# Side-chain replacements in a minibinder against toxin YoeB

Target, toxin YoeB: MNITFTNDSWNEYLYWQKTDKQILKKINQLLNDIKRTPFSGIGKPEPLKFELSGCWSRRITNEHRLVYEVTEYSIVVISCKYHY

Starting binder: MTREERNRSIAIRLRIFKIRLERRVPPDSQAARALSLLIAYVDRELDEDPGGFSIEDFRAYAEGPVGEAYAALRQTPEGQALERYLDKLAREQ

Computed backbone of the complex, before any changes:
């Protein structure tokens, strides 16, 4: 199963790469775990609700979430900065 | 909810709505351009002053500078979901 970034989430990933390597390491750890088990595992995975239904989140920090969607062929990273 | 938290919640929703819309329309369509312009506006505001814009400021930007692209966005399910969310936030102010 592939990992796909949007332009927006890729820019956020590069932001972390330049500014906070510990957050980047956490994001990478979460992505590896999502590939193994998309709906359970580390970072307190939660389904989003209402108009956000179909998306999942995992905790990066108290202030930031990894928001993603699972398709048949890929994990789509929607955001890795900010909280919903 | 603080103004900062509210404004960040808009940022995340714009991103989700953009990817959903772009599954059906090209990124250079007017509706997709509207979401890209709104994301750029919100990201700039969050960088400068996270609590600095109101729902009214957001709508003024959408209806003014984004203009016809926003009108196209309002014809889509994603734009309608955004409008419902903005209405909810405005009631909670």
């Amino acid at each position: 199963m592939n990992i796909t970034f949007t332009n927006d989430s890729w820019n956020e990933y590069l932001y972390w790469q330049k500014t906070d390597k510990q957050i980047l390491k956490k994001i990478n750890q979460l992505l590896n775990d999502i590939k193994r088990t998309p709906f359970s595992g580390i970072g307190k995975p939660e389904p989003l609700k209402f108009e956000l239904s179909g998306c999942w989140s995992r905790r990066i920090t108290n202030e930031h979430r990894l928001v993603y969607e699972v398709t048949e062929y890929s994990i789509v990273v929607i955001s890795c900065k900010y909280h919903y | 909810m603080t103004r900062e938290e509210r404004n960040r919640s808009i940022a995340i929703r714009l991103r989700i709505f953009k990817i959903r819309l772009e599954r059906r329309v090209p990124p250079d369509s007017q509706a997709a351009r509207a979401l890209s312009l709104l994301i750029a506006y919100v990201d700039r505001e969050l960088d400068e002053d996270p609590g600095g814009f109101s729902i009214e400021d957001f709508r003024a930007y959408a209806e003014g500078p984004v203009g016809e692209a926003y009108a196209a966005l309002r014809q889509t399910p994603e734009g309608q979901a955004l409008e419902r969310y903005l209405d909810k936030l405005a009631r909670e102010q």

All structures and effects of sequence changes here were inferred from computational predictions, not measured.

## Helices 1 and 2 and the periphery

The binder was first altered by p.Ile19Val, and its predicted grip tightened greatly. In helix 1, Ile19 had rested against target Thr6 and Ile78; the shorter valine kept only Ile78. Binder Arg20 gained a salt bridge to target Glu69, so the trim may have let the helix settle differently. This variant became the current lead.

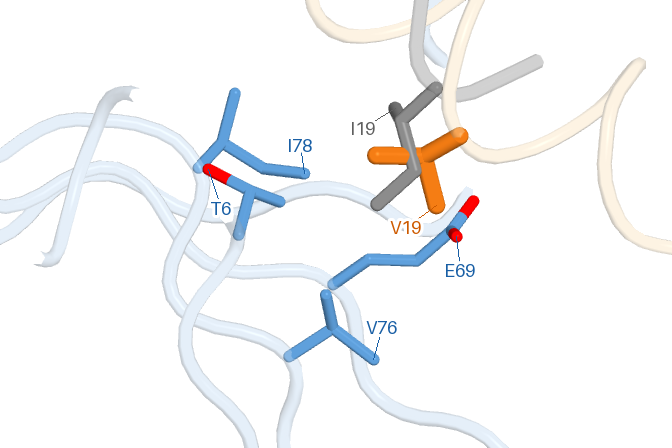
The p.Ile19Val site, with the old side chain gray, the new one orange, and target Thr6, Glu69, Val76 and Ile78 blue. The close-ups each come from a single predicted structure, whose polar contacts are dashed; the text goes by what most predictions agree on, which may be fewer bonds.

With p.Arg8Ala added, the modelled complex seemed more tightly bound. Arg8 had lain against target Tyr82 and Tyr84. Alanine retained Tyr82, while binder Ser9 reached Tyr84 and binder Ile12 reached Tyr82. Removing a long side chain probably gave its neighbours access to these loop tyrosines. The replacement was carried forward.

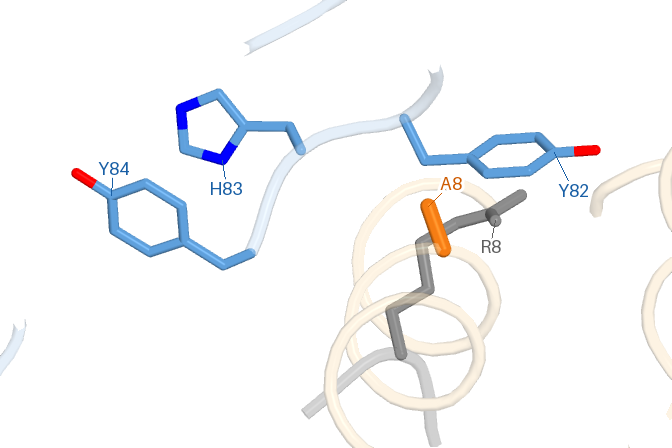
The p.Arg8Ala site beside target Tyr82, His83 and Tyr84.

Per the model, binding after p.Asp43Leu moved sharply downward. Asp43, in helix 2, had only grazed target Tyr82, and leucine found no lasting partner. Binder Leu46 lost Tyr82 and binder Arg13 lost its salt bridge to target Glu51, suggesting an indirect cost. The current lead stood.

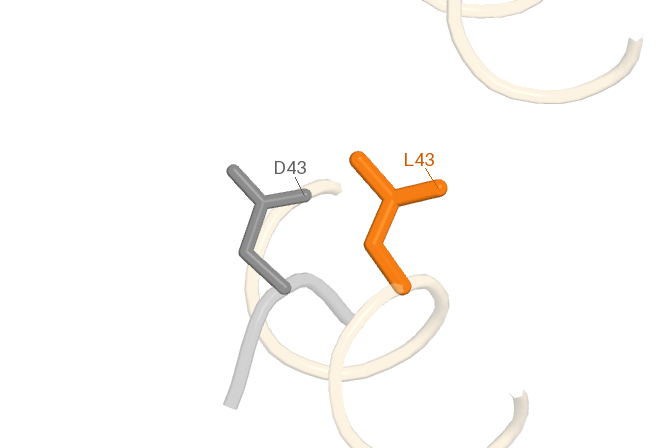
The p.Asp43Leu site, with the old binder laid onto the new pose and no target residue close enough to draw.

The replacement p.Gln75Arg left the predicted grip about as it was. Neither side chain engaged the target from this helix 4 position, and the change was not kept.

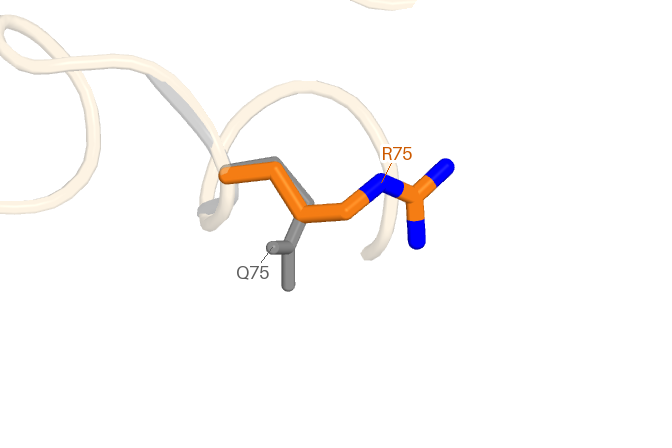
The p.Gln75Arg site, with no target residue close enough to draw.

## The central face of helix 1

With p.Arg13Ala, the modelled complex seemed about as tightly bound. Alanine kept target Leu52 but gave up the salt bridge to target Glu51 and a hydrogen bond to the target's Tyr84 backbone. Binder Arg84 paired with Glu51 instead, perhaps compensating. The current lead retained Arg13.

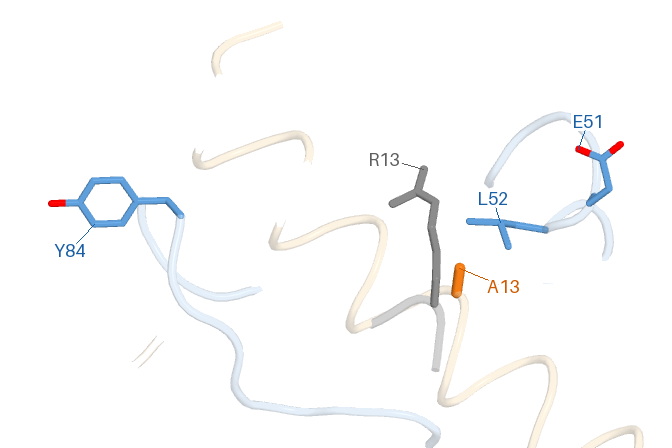
The p.Arg13Ala site beside target Glu51, Leu52 and Tyr84.

Computed binding after p.Ile12Phe fell steeply. Isoleucine had touched target Tyr82 and Tyr84, whereas phenylalanine met target Leu52, Val67, Ile78 and Tyr84. The binder shifted, and its Arg15 lost a salt bridge to target Glu12. The rigid ring apparently reached this hydrophobic patch at its neighbours' expense, and it was dropped.

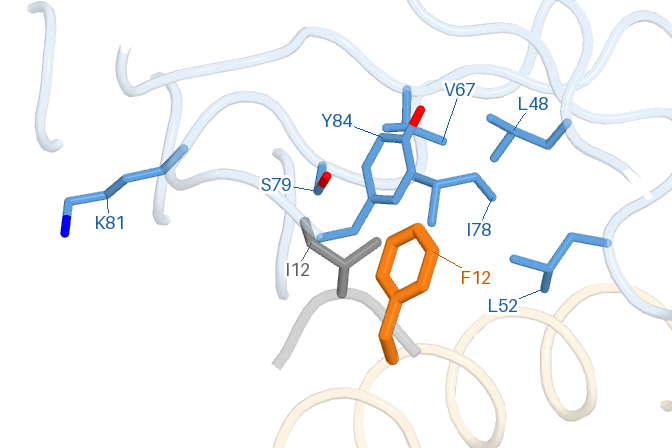
The p.Ile12Phe site among target Leu52, Val67, Ile78 and Tyr84.

The binder was next altered by p.Ala11Gly, p.Ile12Leu and p.Arg20Leu, which greatly loosened its predicted grip. Gly11 lost target Tyr82, although Leu12 added target Val67 and His83. Leu20 could not reproduce arginine's hydrogen bonds to the target backbone at Glu51, Leu52 and Ser53. That loss is a plausible cause, but glycine also destabilizes helices, and the effects were not separated. None was kept.

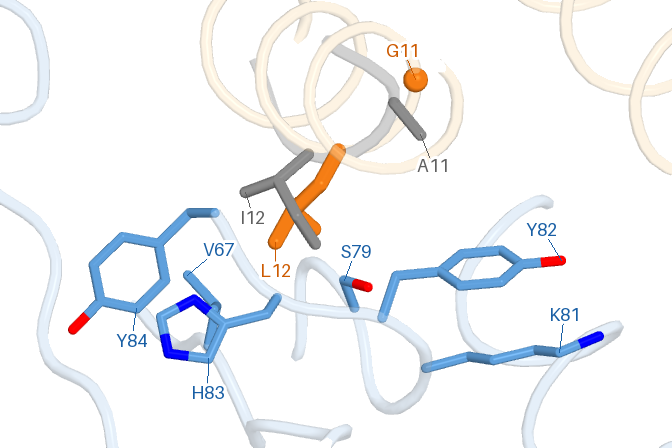
The p.Ile12Leu and p.Ala11Gly sites near target Val67, Tyr82, His83 and Tyr84.

With p.Ala11Trp, p.Phe17Lys and p.Arg23His, the predicted complex seemed far more loosely bound. Previously, Ala11 had touched target Tyr82, Phe17 had leaned on target Glu51, and Arg23 had paired with target Glu69. The variant could not be placed reliably, so its contacts offered no explanation, and it was discarded.

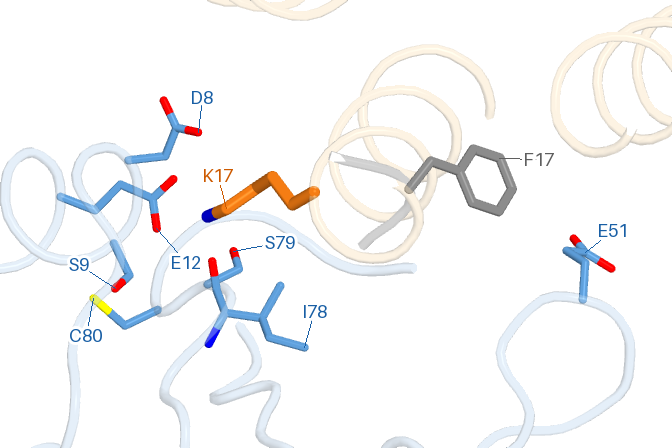
The p.Phe17Lys site, with the variant laid onto the earlier pose and target residues including Asp8, Glu12 and Glu51.

## Along the target's acidic residues

Per the model, binding after p.Arg15Met, p.Val19Arg and p.Tyr85Ile moved downward. Met15 lay against target Asp8 and Glu12 but lacked the charge for arginine's salt bridge to Glu12. Arg19 gained a bridge to target Glu69, and Ile85 sat more fully against target Glu51. These gains apparently fell short, though no single replacement could be blamed. The current lead was unchanged.

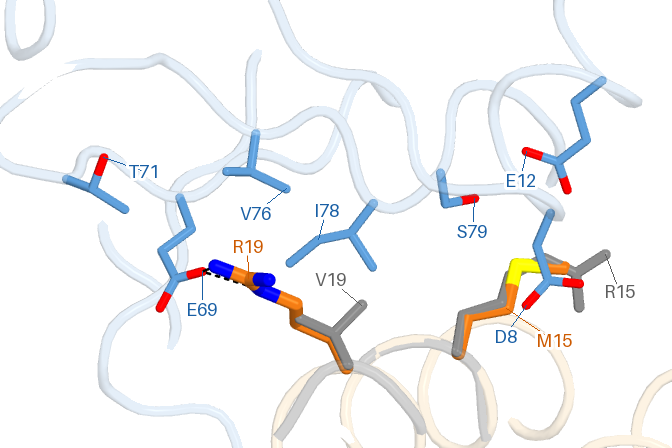
The p.Arg15Met and p.Val19Arg sites near target Asp8, Glu12, Glu69 and Ile78.

Altering the binder by p.Ile39Asn loosened its predicted grip severely. This helix 2 residue traded packing against target Asp8 for a hydrogen bond to it. Meanwhile, binder Lys18 lost its bridge to Asp8, and binder Asp43 came close to that same negative charge. The new bond probably could not repay the poorer electrostatics, and Ile39 stayed.

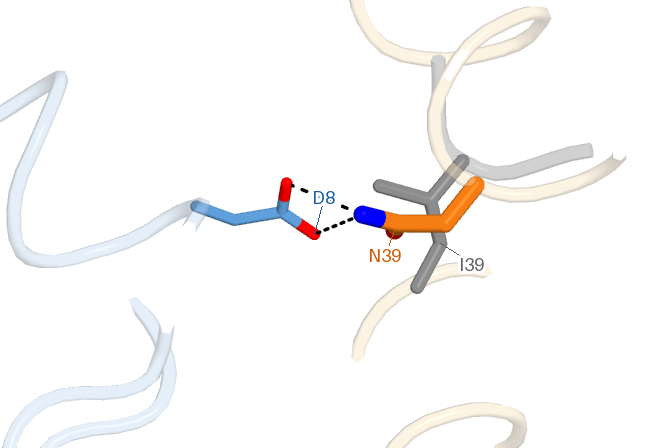
The p.Ile39Asn site beside target Asp8, with the old binder laid onto the new pose.

With p.Arg13Gln, the modelled complex seemed much more loosely bound, and the variant was set aside. Like alanine, glutamine kept only target Leu52 while binder Arg84 took over target Glu51. The contacts did not explain why it fared so differently.

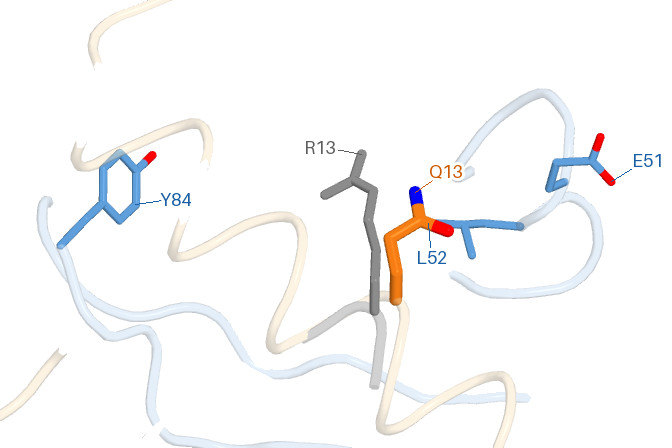
The p.Arg13Gln site beside target Glu51, Leu52 and Tyr84.

Predicted binding after p.Phe17Glu, p.Arg20Met and p.Arg23Glu dropped sharply, and no dependable arrangement emerged. In the current lead, these positions met target Glu51, the Glu51 to Ser53 backbone, and Glu69, respectively. Placing acids opposite acids while removing hydrogen-bond donors was plausibly unfavorable, but the individual costs were unknown. All three were rejected.

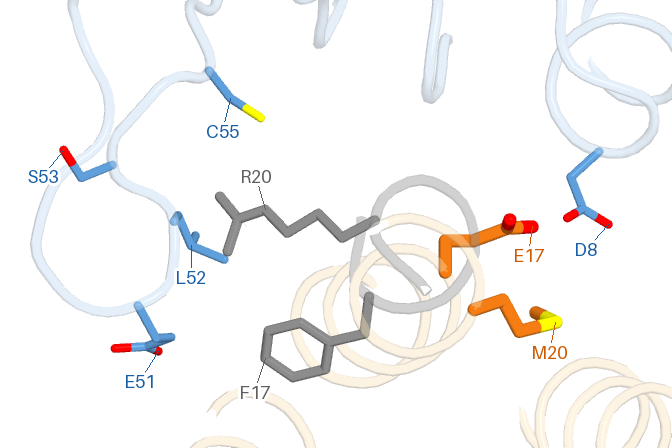
The p.Arg20Met and p.Phe17Glu sites laid onto the earlier pose, with target Glu51, Leu52, Ser53 and Cys55.

The binder was then altered by p.Arg13Met, and its expected grip stayed about the same. Methionine kept target Leu52 and shed arginine's polar contacts, with binder Arg84 again bridging to target Glu51. It was not adopted, but it supported the view that a charge here was dispensable.

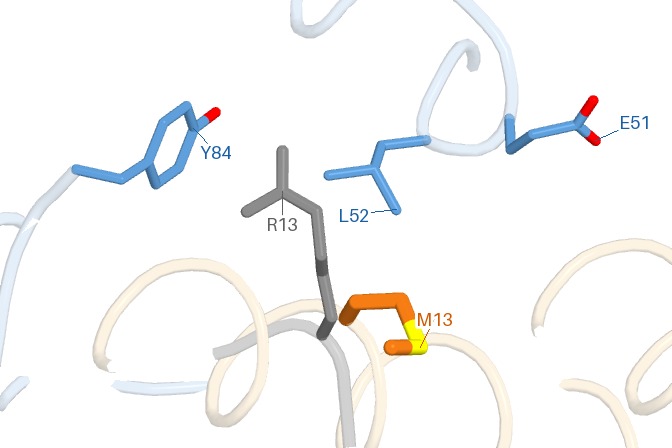
The p.Arg13Met site beside target Glu51, Leu52 and Tyr84.

With p.Glu5Asp, p.Arg15Tyr and p.Arg20Met, the computed complex seemed far more loosely bound. Asp5 lost a faint contact with target His83, and Tyr15 reduced the salt bridge with target Glu12 to a hydrogen bond. Met20 lay against target Leu52 and Cys55 without bonding to the loop backbone. Losing the arginines was a likely, though unisolated, cause. The current lead remained.

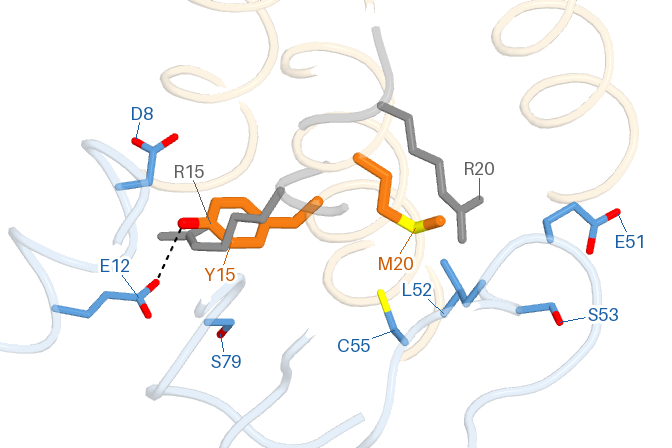
The p.Arg20Met and p.Arg15Tyr sites near target Glu12, Glu51, Leu52 and Cys55.

## Around the target's aromatic loops

Per the model, binding after p.Arg13Ala, p.Asp43Arg and p.Glu92Met moved upward. Ala13 kept target Leu52, Arg43 lay against target Tyr82, which aspartate had only brushed, and Met92 in helix 5 reached target Phe50, where glutamate had made no lasting contact. Binder Arg20 also regained target Glu69. Since p.Arg13Ala alone had been neutral, the gain probably involved one or both long side chains covering aromatic rings. All three entered the current lead.

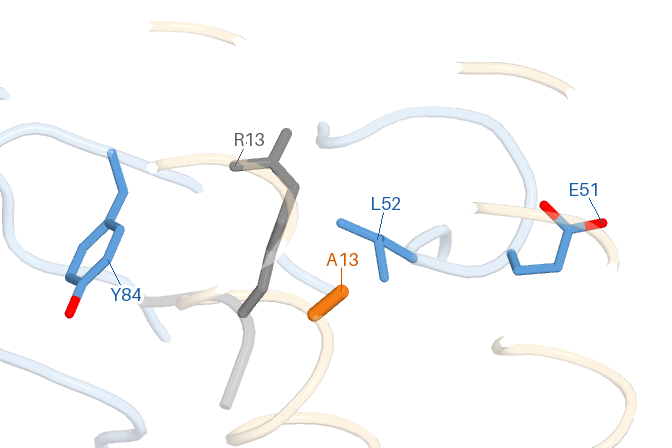
The p.Arg13Ala site in this variant, beside target Glu51, Leu52 and Tyr84.

That binder was altered by p.Ile12Arg, leaving its predicted grip essentially as it was. Arginine kept target Val67 and exchanged target Tyr84 for Leu48, while binder Ala8, Leu46 and Pro50 picked up Tyr84. Its flexible chain may have fitted where phenylalanine's ring had not, although the backgrounds differed. Ile12 was retained.

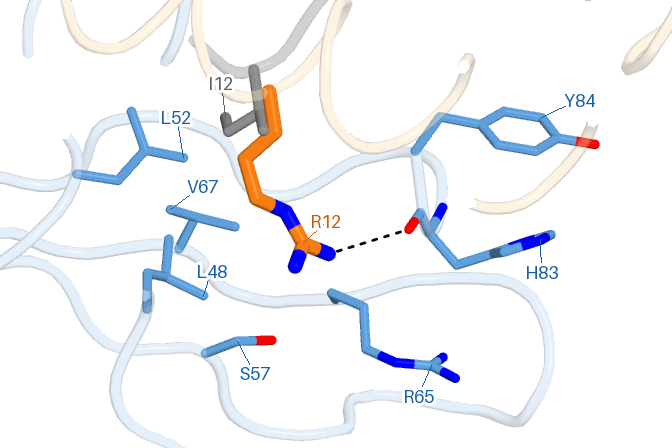
The p.Ile12Arg site among target Leu48, Leu52, Val67 and Tyr84.

With p.Arg23Lys, p.Arg43Phe and p.Lys88Ser, the modelled complex seemed much more loosely bound. Lys23 still paired with target Glu69, and Phe43 still touched target Tyr82. Ser88, however, lost lysine's contact with target Phe50 and its bridge to target Glu51, and binder Y85's side chain also left Glu51. This implicated helix 5 without clearing the other replacements, and none was kept.

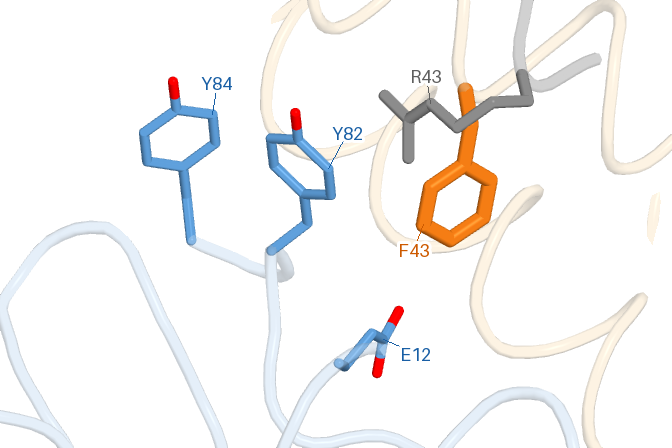
The p.Arg43Phe site near target Glu12, Tyr82 and Tyr84.

## The interface as a whole

The best design carried p.Arg8Ala, p.Arg13Ala, p.Ile19Val, p.Asp43Arg and p.Glu92Met. Its interface was confidently modelled, and its predicted binding was far better than that of the start.

Final binder: MTREERNASIAIALRIFKVRLERRVPPDSQAARALSLLIAYVRRELDEDPGGFSIEDFRAYAEGPVGEAYAALRQTPEGQALERYLDKLARMQ

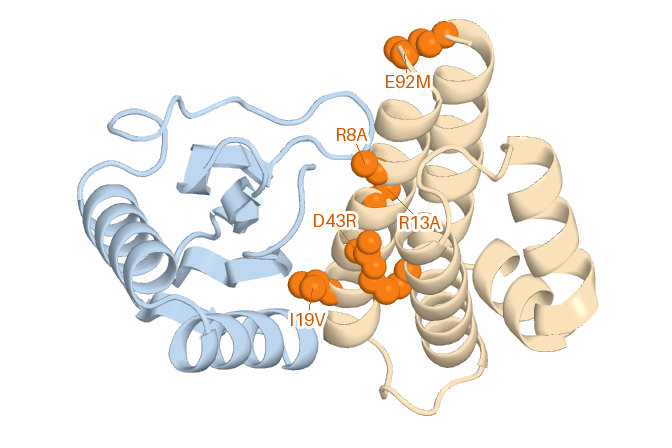
The final complex, with the target pale blue, the binder pale orange and side chains that differ from the start as orange spheres.

The predictions favored a helix 1 that laid modest hydrophobic side chains (Ile12, Ala13, Ile16 and Val19) across target Leu52, Cys55, Val67, Ile78 and Tyr84. Smaller residues at binder positions 8 and 19 gave the only individually demonstrated gains.

Around that patch, they favored positive charges: binder Arg15 against target Glu12, Arg20 and Arg23 against target Glu69, and Arg84 and Lys88 against target Glu51. Binder Arg20 also bonded to the target's loop backbone. Every variant lacking Arg15, Arg20, Arg23 or Lys88 fared worse, though always alongside other replacements. At the edges, the long side chains of binder Arg43 and Met92 appeared to suit target Tyr82 and Phe50.

In the binder, the predictions argued against phenylalanine at 12, glutamine at 13, asparagine at 39 and leucine at 43, and, more tentatively, against acidic residues facing target Glu51 and Glu69.